User: What surface of the target does the binder cover? The target is a putative SPP1-family phage head-tail adaptor from Clostridium, and the design is a 69-residue minibinder.

Target sequence: MADFNIDTGRLNKRITLQKFTEQETDADGFPIAGSGGYVDFKKVWANINNLFGNAYFAAKAVNEEDTVNFIIRYSSDISDMEEKDGYKKYKIVYKKKTYDIFFADNVASANTWYKLKAKAVN

Starting binder: QHLSELERIMMLLEQYFDLIVIKPSPEPERRFQSLMRQLYQVNPAMARLVAAQQAENAADGEEEEEEEQ

Predicted structure:
């Protein structure tokens, strides 16, 4: 047994990123029913970690929603996520739960990894 | 005082966990294990919660085909 072996799971979870899409209009300018909203955008591999948020809040006896950390690879097609309030254009879906993102960081601004913090809404 | 030490340990554990996810290497792993030993001394119940949740997270899913580094 290695004394320093920790099993983080690395990027072993499959999540769906949804992106907000504006409602479409027809040629006459009327809204097209069923268009718009948060729609599936892409599936990515992620690390999912609630170890330190849940334990910390339990210790503080704070009446708080569960915060879950996600780590995913950087991708230019989601780079608007890191802009001011850009993460609000996205939601995470995992195991039929939807998560609202409230924090997005481009790790070391290196365009290699995103760290996201999110809360389940369902 | 105990709350402040606990908070520091938990923050550092999260930081090293993230480093290990991003770039697994012996030094962050060693530091994480040292912090877990400190957590066991300061708050054994919390340490058991963290260890149990970590084991569940690592074992969950069908995701053996993760992105190669």
């Amino acid at each position: 047994m290695a004394d320093f072996n920790i099993d983080t799971g690395r990027l072993n979870k499959r999540i769906t990123l949804q992106k907000f899409t504006e409602q479409e209009t027809d040629a006459d300018g009327f809204p097209i029913a069923g268009s718009g909203g948060y729609v599936d955008f892409k599936k990515v591999w992620a690390n999912i970690n609630n170890l330190f948020g849940n334990a910390y809040f339990a210790a503080k006896a704070v009446n708080e929603e569960d915060t879950v950390n996600f780590i995913i690879r950087y991708s230019s097609d989601i780079s608007d996520m890191e802009e001011k309030d850009g993460y609000k254009k996205y939601k995470i879906v995992y195991k039929k739960k939807t998560y609202d993102i409230f924090f997005a960081d481009n790790v070391a601004s290196a365009n290699t990894w995103y760290k996201l913090k999110a809360k389940a809404v369902n | 005082q105990h709350l402040s030490e606990l908070e520091r340990i938990m923050m550092l554990l999260e930081q090293y966990f993230d480093l290990i996810v991003i770039k697994p290497s012996p030094e962050p792993e060693r530091r994480f294990q040292s912090l877990m030993r400190q957590l066991y001394q300061v708050n054994p119940a919390m340490a058991r919660l963290v260890a149990a949740q970590q084991a569940e997270n690592a074992a969950d899913g069908e995701e053996e085909e993760e992105e190669e580094q």

Reply: It covers the target's N-terminal loop around F4, I6 and T8, a loop bearing L51 and F52, and neighboring strands carrying N47, I71, K115 and K117. All structures and binding effects here are predictions, with no binder made or tested. Each round applies substitutions to the best binder so far, the incumbent.

User: What does F17Y do? Binder F17, in helix 1, lies against the target's I6, T8, N49, L51 and F52.

Reply: It ranks higher and becomes the incumbent. Tyrosine keeps those contacts except I6. Its hydroxyl may suit this partly polar patch, though no new hydrogen bond appears.

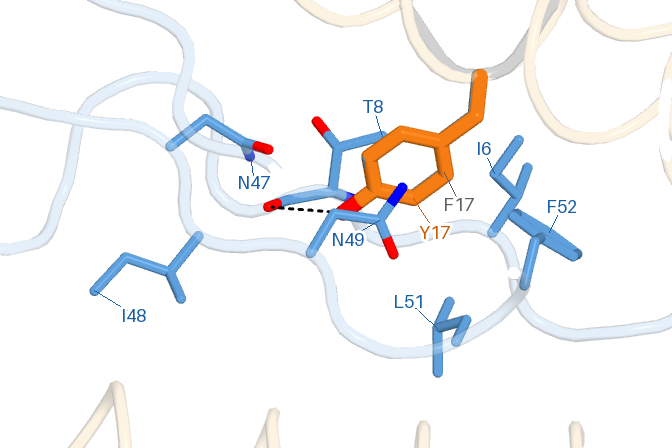
F17Y beside target T8, N49, L51 and F52, with the old side chain gray, the new one orange and target residues blue. Dashes in these pictures mark polar contacts in a single prediction; the text goes by what most predictions agree on, which may be fewer bonds.

User: Next come I22M, F32W, Y40E and N57W together. On the target, I22 touches R10, V107 and W113, F32 touches F4, I6 and F52, and N57 hydrogen-bonds to N50. Y40 has no lasting partner.

Reply: The set is computed to be favorable and is carried forward. W57 keeps the N50 bond and spreads across target K13, I48 and N49. M22 retains its partners, W32 gives up F52, and E40 reaches F4. Binder Y17 and Q33 gain hydrogen bonds to target N47 and N5. Broader coverage may help, but no single substitution can be credited.

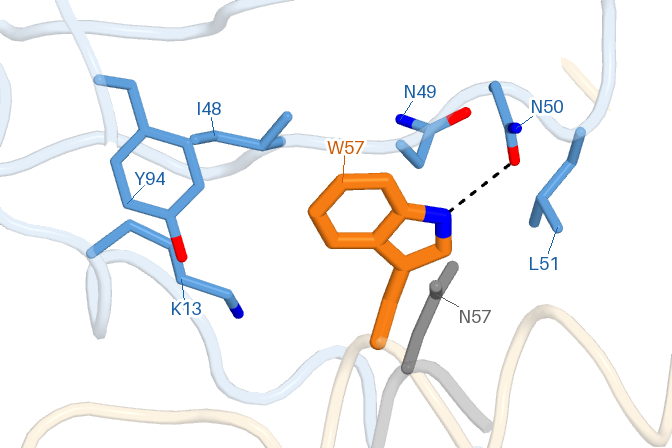
N57W with target K13, I48, N49 and N50.

User: And E7Q? In the incumbent, E7 makes no consistent contact with the target.

Reply: The ranking is essentially unchanged, so E7 stays. Glutamine only grazes target F57, and the charge here seems to matter little.

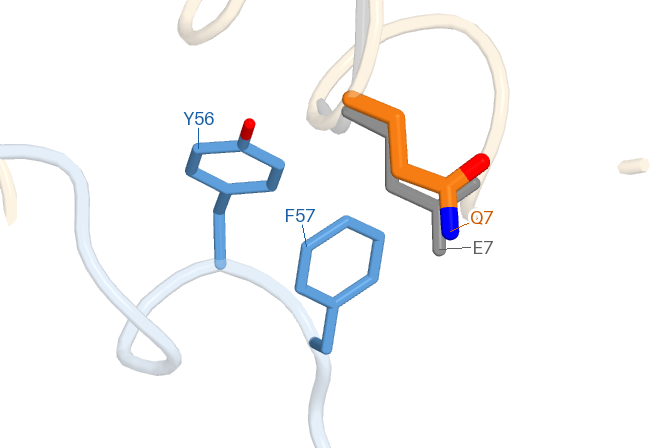
E7Q near target Y56 and F57.

User: What about L13V, I20F, V21T and A58N? L13 meets the target's F52, I20 its I6 and T8, V21 its T8, R10, N47 and I71, and A58 its T8 and N12.

Reply: This variant ranks far lower, and its placement on the target is uncertain. Reshaping several close-fitting nonpolar side chains may spoil the fit, but their effects cannot be separated.

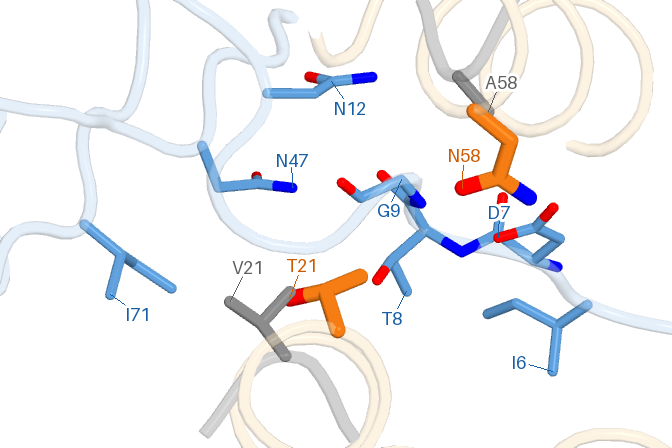
V21T and A58N overlaid on the earlier pose, near target T8, N12, N47 and I71.

User: How does M22L fare? M22 rests on target V107 and W113, and its backbone bonds to R10.

Reply: It is computed to be strongly unfavorable. Leucine retains only W113, and helix 2 loses contacts with the target's N-terminal loop. Methionine's flexible chain probably fits where leucine's branched end does not.

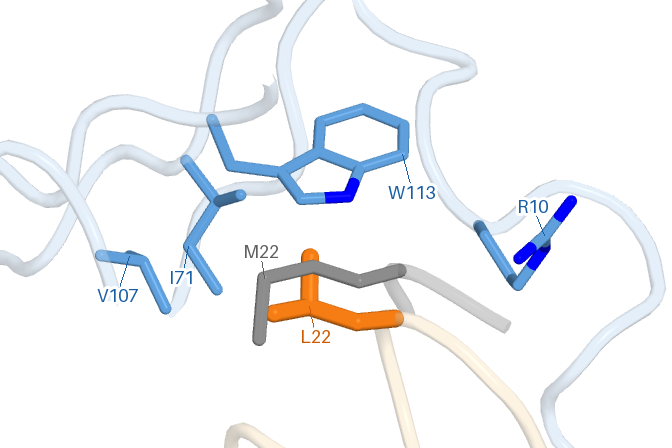
M22L with target R10, I71, V107 and W113.

User: Consider M10I, P24V, Q53S and E62Q. M10 brushes target L51 and F52, P24 touches R10, and Q53 skims N50 and L51. E62 lies along K13, R14 and W45, with a backbone bond to N12.

Reply: Together they rank much lower. I10 reaches target A55 and Y56, and S53 bonds to N50, but V24 leaves R10 and Q62 leaves K13 and R14. Losing an acid beside basic residues could contribute, as could losing proline's rigidity.

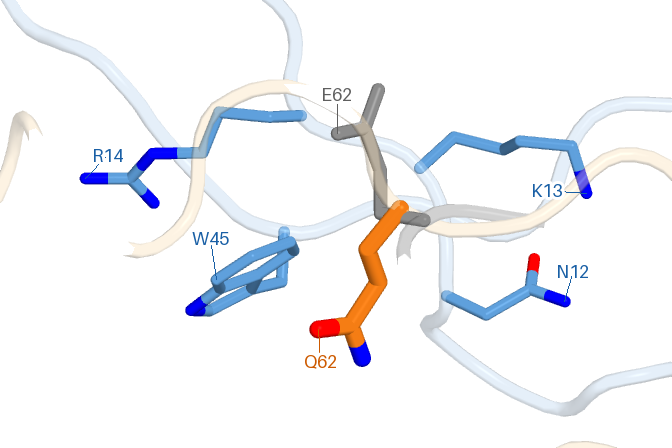
E62Q with target N12, K13, R14 and W45.

User: What happens with R37V? R37, in helix 2, lies against target F4.

Reply: It ranks lower. Valine loses F4, as do binder M36 and E40, and the binder settles differently. The short side chain probably cannot reach the ring.

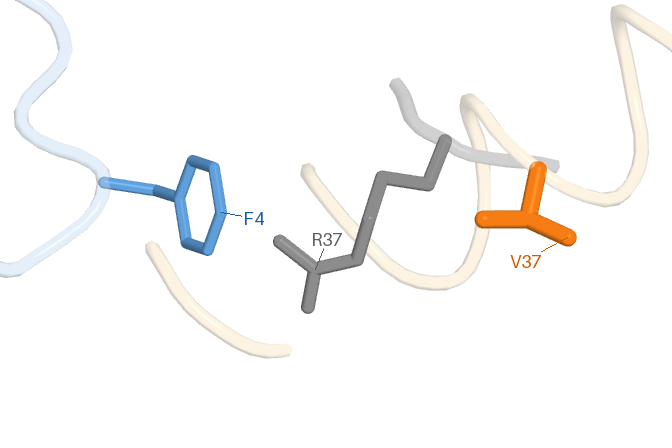
R37V beside target F4.

User: And E40D, where the glutamate also touches target F4?

Reply: The prediction is neutral, and E40 stays. Aspartate still touches F4, so a shorter acid appears sufficient.

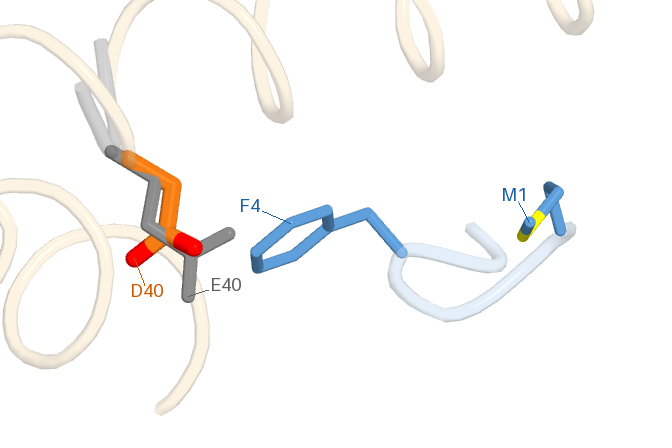
E40D with target M1 and F4.

User: What of L6E? Binder L6, early in helix 1, has no regular target partner.

Reply: The variant ranks far lower, with no reliable bound arrangement. Contacts do not explain this, though leucine may support the binder's own fold.

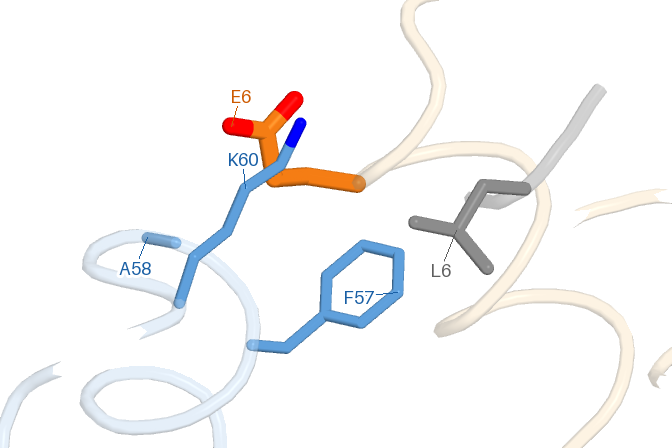
L6E overlaid on the earlier pose, near target F57, A58 and K60.

User: How about M36I? M36 sits against target F4.

Reply: That is computed to be unfavorable. Isoleucine loses F4, the binder moves, and its E29 and Q33 let go of the N-terminal loop. A shorter, branched side chain may fit poorly beneath that ring.

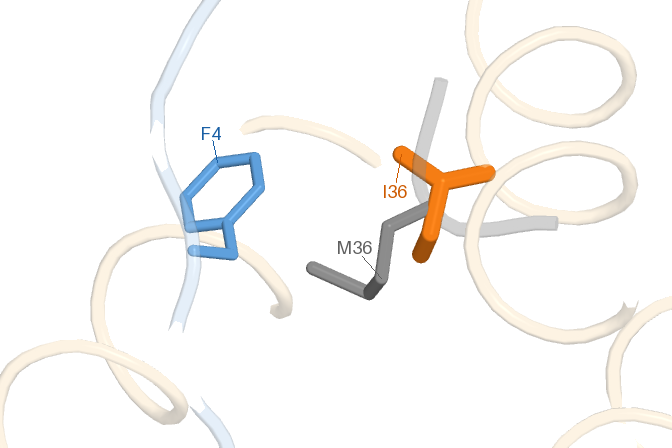
M36I beside target F4.

User: Take E14S, Y17Q, L49Y and E67W. E14 touches target F52, bonds to N69 and forms salt bridges with K115 and K117. Y17 spans the patch from I6 to F52 and bonds to N47. L49 and E67 have no persistent partners.

Reply: The combination ranks much lower and cannot be placed with confidence. Removing both the salt-bridging acid and the central ring is a plausible cause, though neither is isolated.

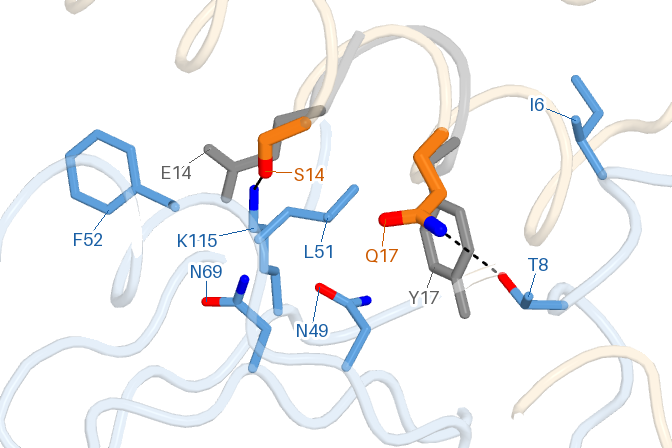
Y17Q and E14S with target T8, N49, L51, F52, N69 and K115.

User: What does Y17M do alone, replacing that same ring and its bond to target N47?

Reply: It ranks lower. Methionine makes only glancing contact with target I6, T8, N49 and L51, and the N47 bond is gone. The site seems to prefer a broad ring with a polar tip.

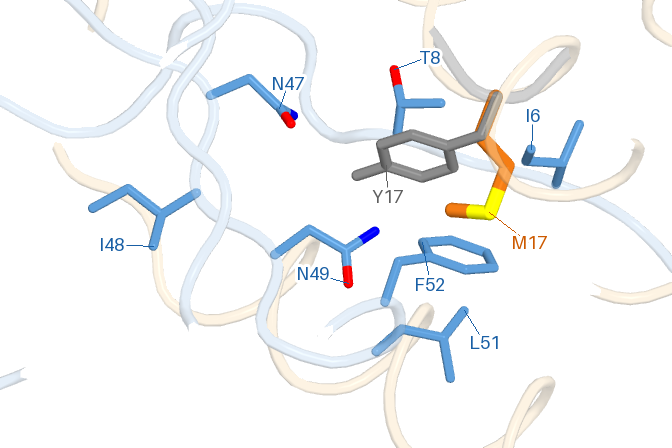
Y17M with target I6, T8, N47, N49, L51 and F52.

User: And S34E? S34, in helix 2, does not engage the target.

Reply: The substitution is computed to be favorable, giving a new incumbent. E34 does not engage it either, although binder A58 gains contact with target D7. The contacts offer no clear explanation, but glutamate may stabilize the helix better than serine.

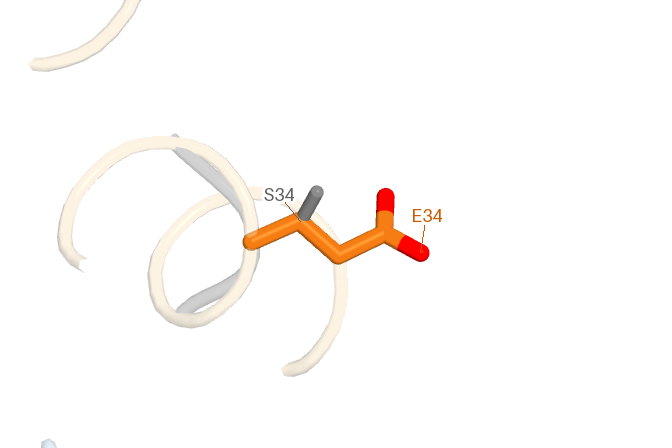
S34E, with no target residue close enough to be drawn.

User: What about E29L? E29 leans on target I6.

Reply: Leucine ranks lower. It hardly reaches I6, so the added hydrophobicity apparently buys no packing.

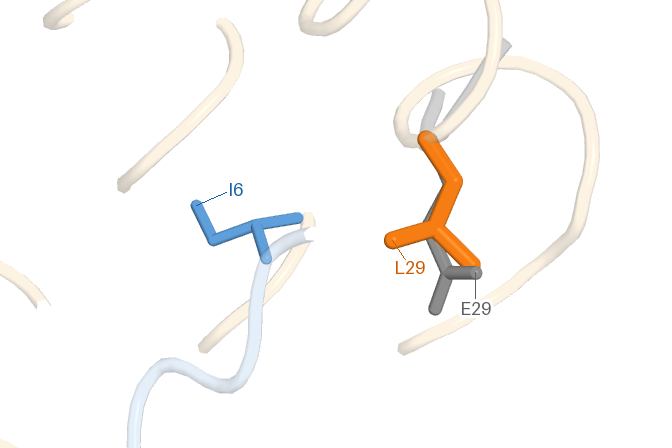
E29L beside target I6.

User: Now M10A, Y17F, W32L and Q33F. M10 touches target F52, Y17 covers its patch and bonds to N47, W32 meets F4 and I6, and Q33 touches F4 and bonds to N5.

Reply: These are computed to be strongly unfavorable, leaving no dependable model of the complex. They remove hydrogen-bonding groups and shrink nonpolar side chains. F17 binds in the starting model, so that reversion is unlikely to be the whole cause.

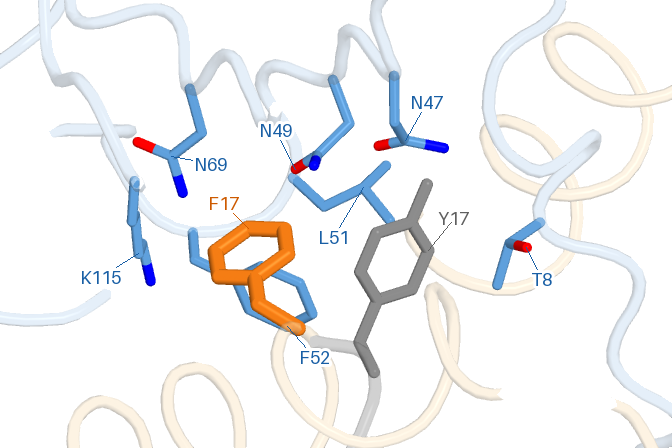
Y17F overlaid on the earlier pose, near target T8, N47, N49, L51 and F52.

User: How does L6G fare? L6 now just brushes target Y56.

Reply: It falls far below the incumbent, with its position on the target unresolved. Glycine and glutamate both remove a hydrophobic side chain here, which again suggests a role in the binder's fold.

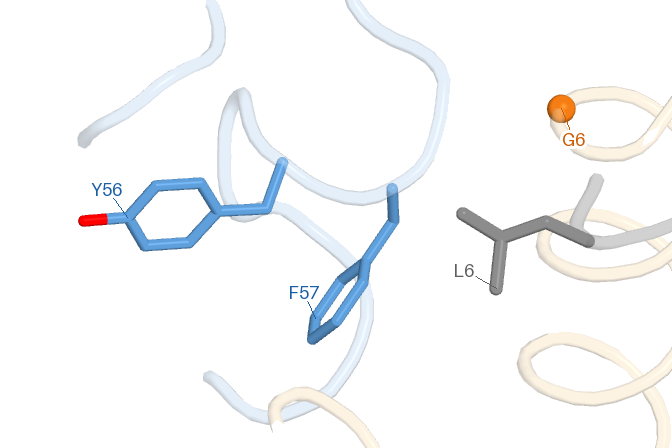
L6G overlaid on the earlier pose, near target Y56 and F57.

User: And M36L, at the methionine adjoining target F4?

Reply: It ranks much lower. Leucine loses F4 and the binder repositions, separating Y17 from target L51 and I20 from T8. With isoleucine also lower, methionine's unbranched reach seems to matter more than hydrophobicity alone.

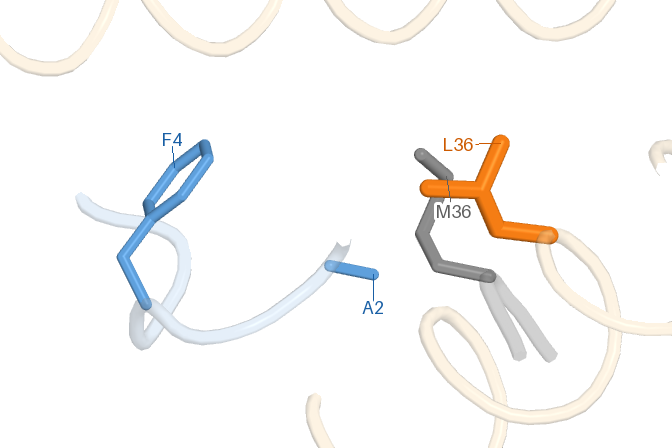
M36L with target A2 and F4.

User: What does R37Y do to the arginine's contact with target F4?

Reply: The change is computed to be unfavorable, although tyrosine still touches F4. Reach therefore cannot be the whole story. Arginine's charge or flexibility may count, since valine also lacks both.

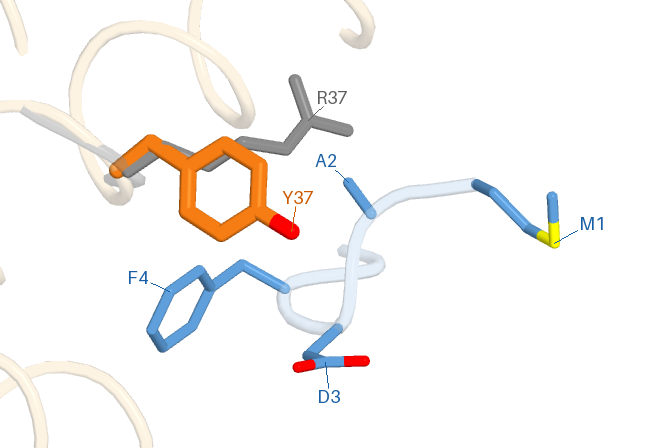
R37Y with target M1, A2, D3 and F4.

User: And V50Y? V50, in helix 3, lightly touches target L51.

Reply: It ranks lower. Tyrosine makes fuller contact with L51, but binder Y17 loses target I6, L51 and F52. The added bulk probably crowds the central ring.

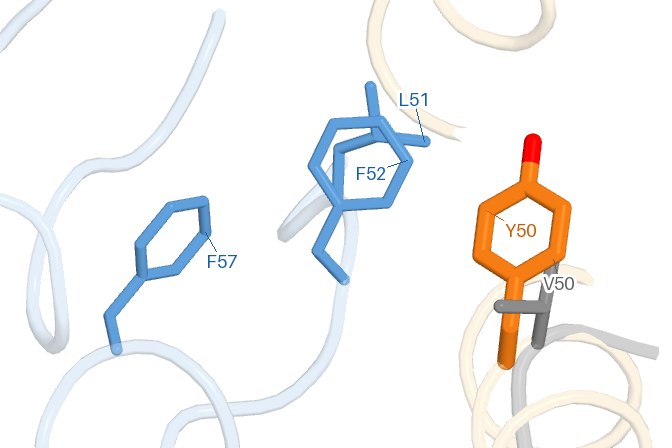
V50Y with target L51, F52 and F57.

User: Which design is best overall?

Reply: The one carrying F17Y, I22M, F32W, S34E, Y40E and N57W. It ranks far above the start, and its predicted interface is confident.

Final binder: QHLSELERIMMLLEQYYDLIVMKPSPEPERRWQELMRQLEQVNPAMARLVAAQQAEWAADGEEEEEEEQ

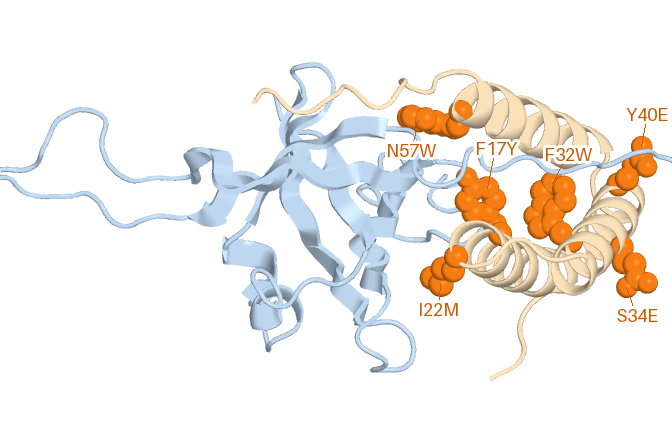
The final complex, with the target pale blue, the binder pale orange and side chains that differ from the start as orange spheres.

User: So what does this target want from a binder?

Reply: The predictions favor tyrosine at binder position 17, lying between target T8, L51 and F52 and bonding to N47. They favor methionine at 22 against V107 and W113, and methionine at 36 with arginine at 37 against F4. Glutamate is preferred over leucine at 29 and over serine at 34, while 7 and 40 tolerate the conservative changes tried.

Other interface positions have less direct support. Binder E14 and D18 supply acids for target K115, with E14 also reaching K117. L13, I20 and V21 provide nonpolar contact, W32 covers target F4 and I6, and W57 spans K13 and I48 to N50.

The predictions argue against leucine at 22, branched replacements at 36, a bulky ring at 50 and removing the ring at 17. They also favor keeping L6, even though it scarcely meets the target.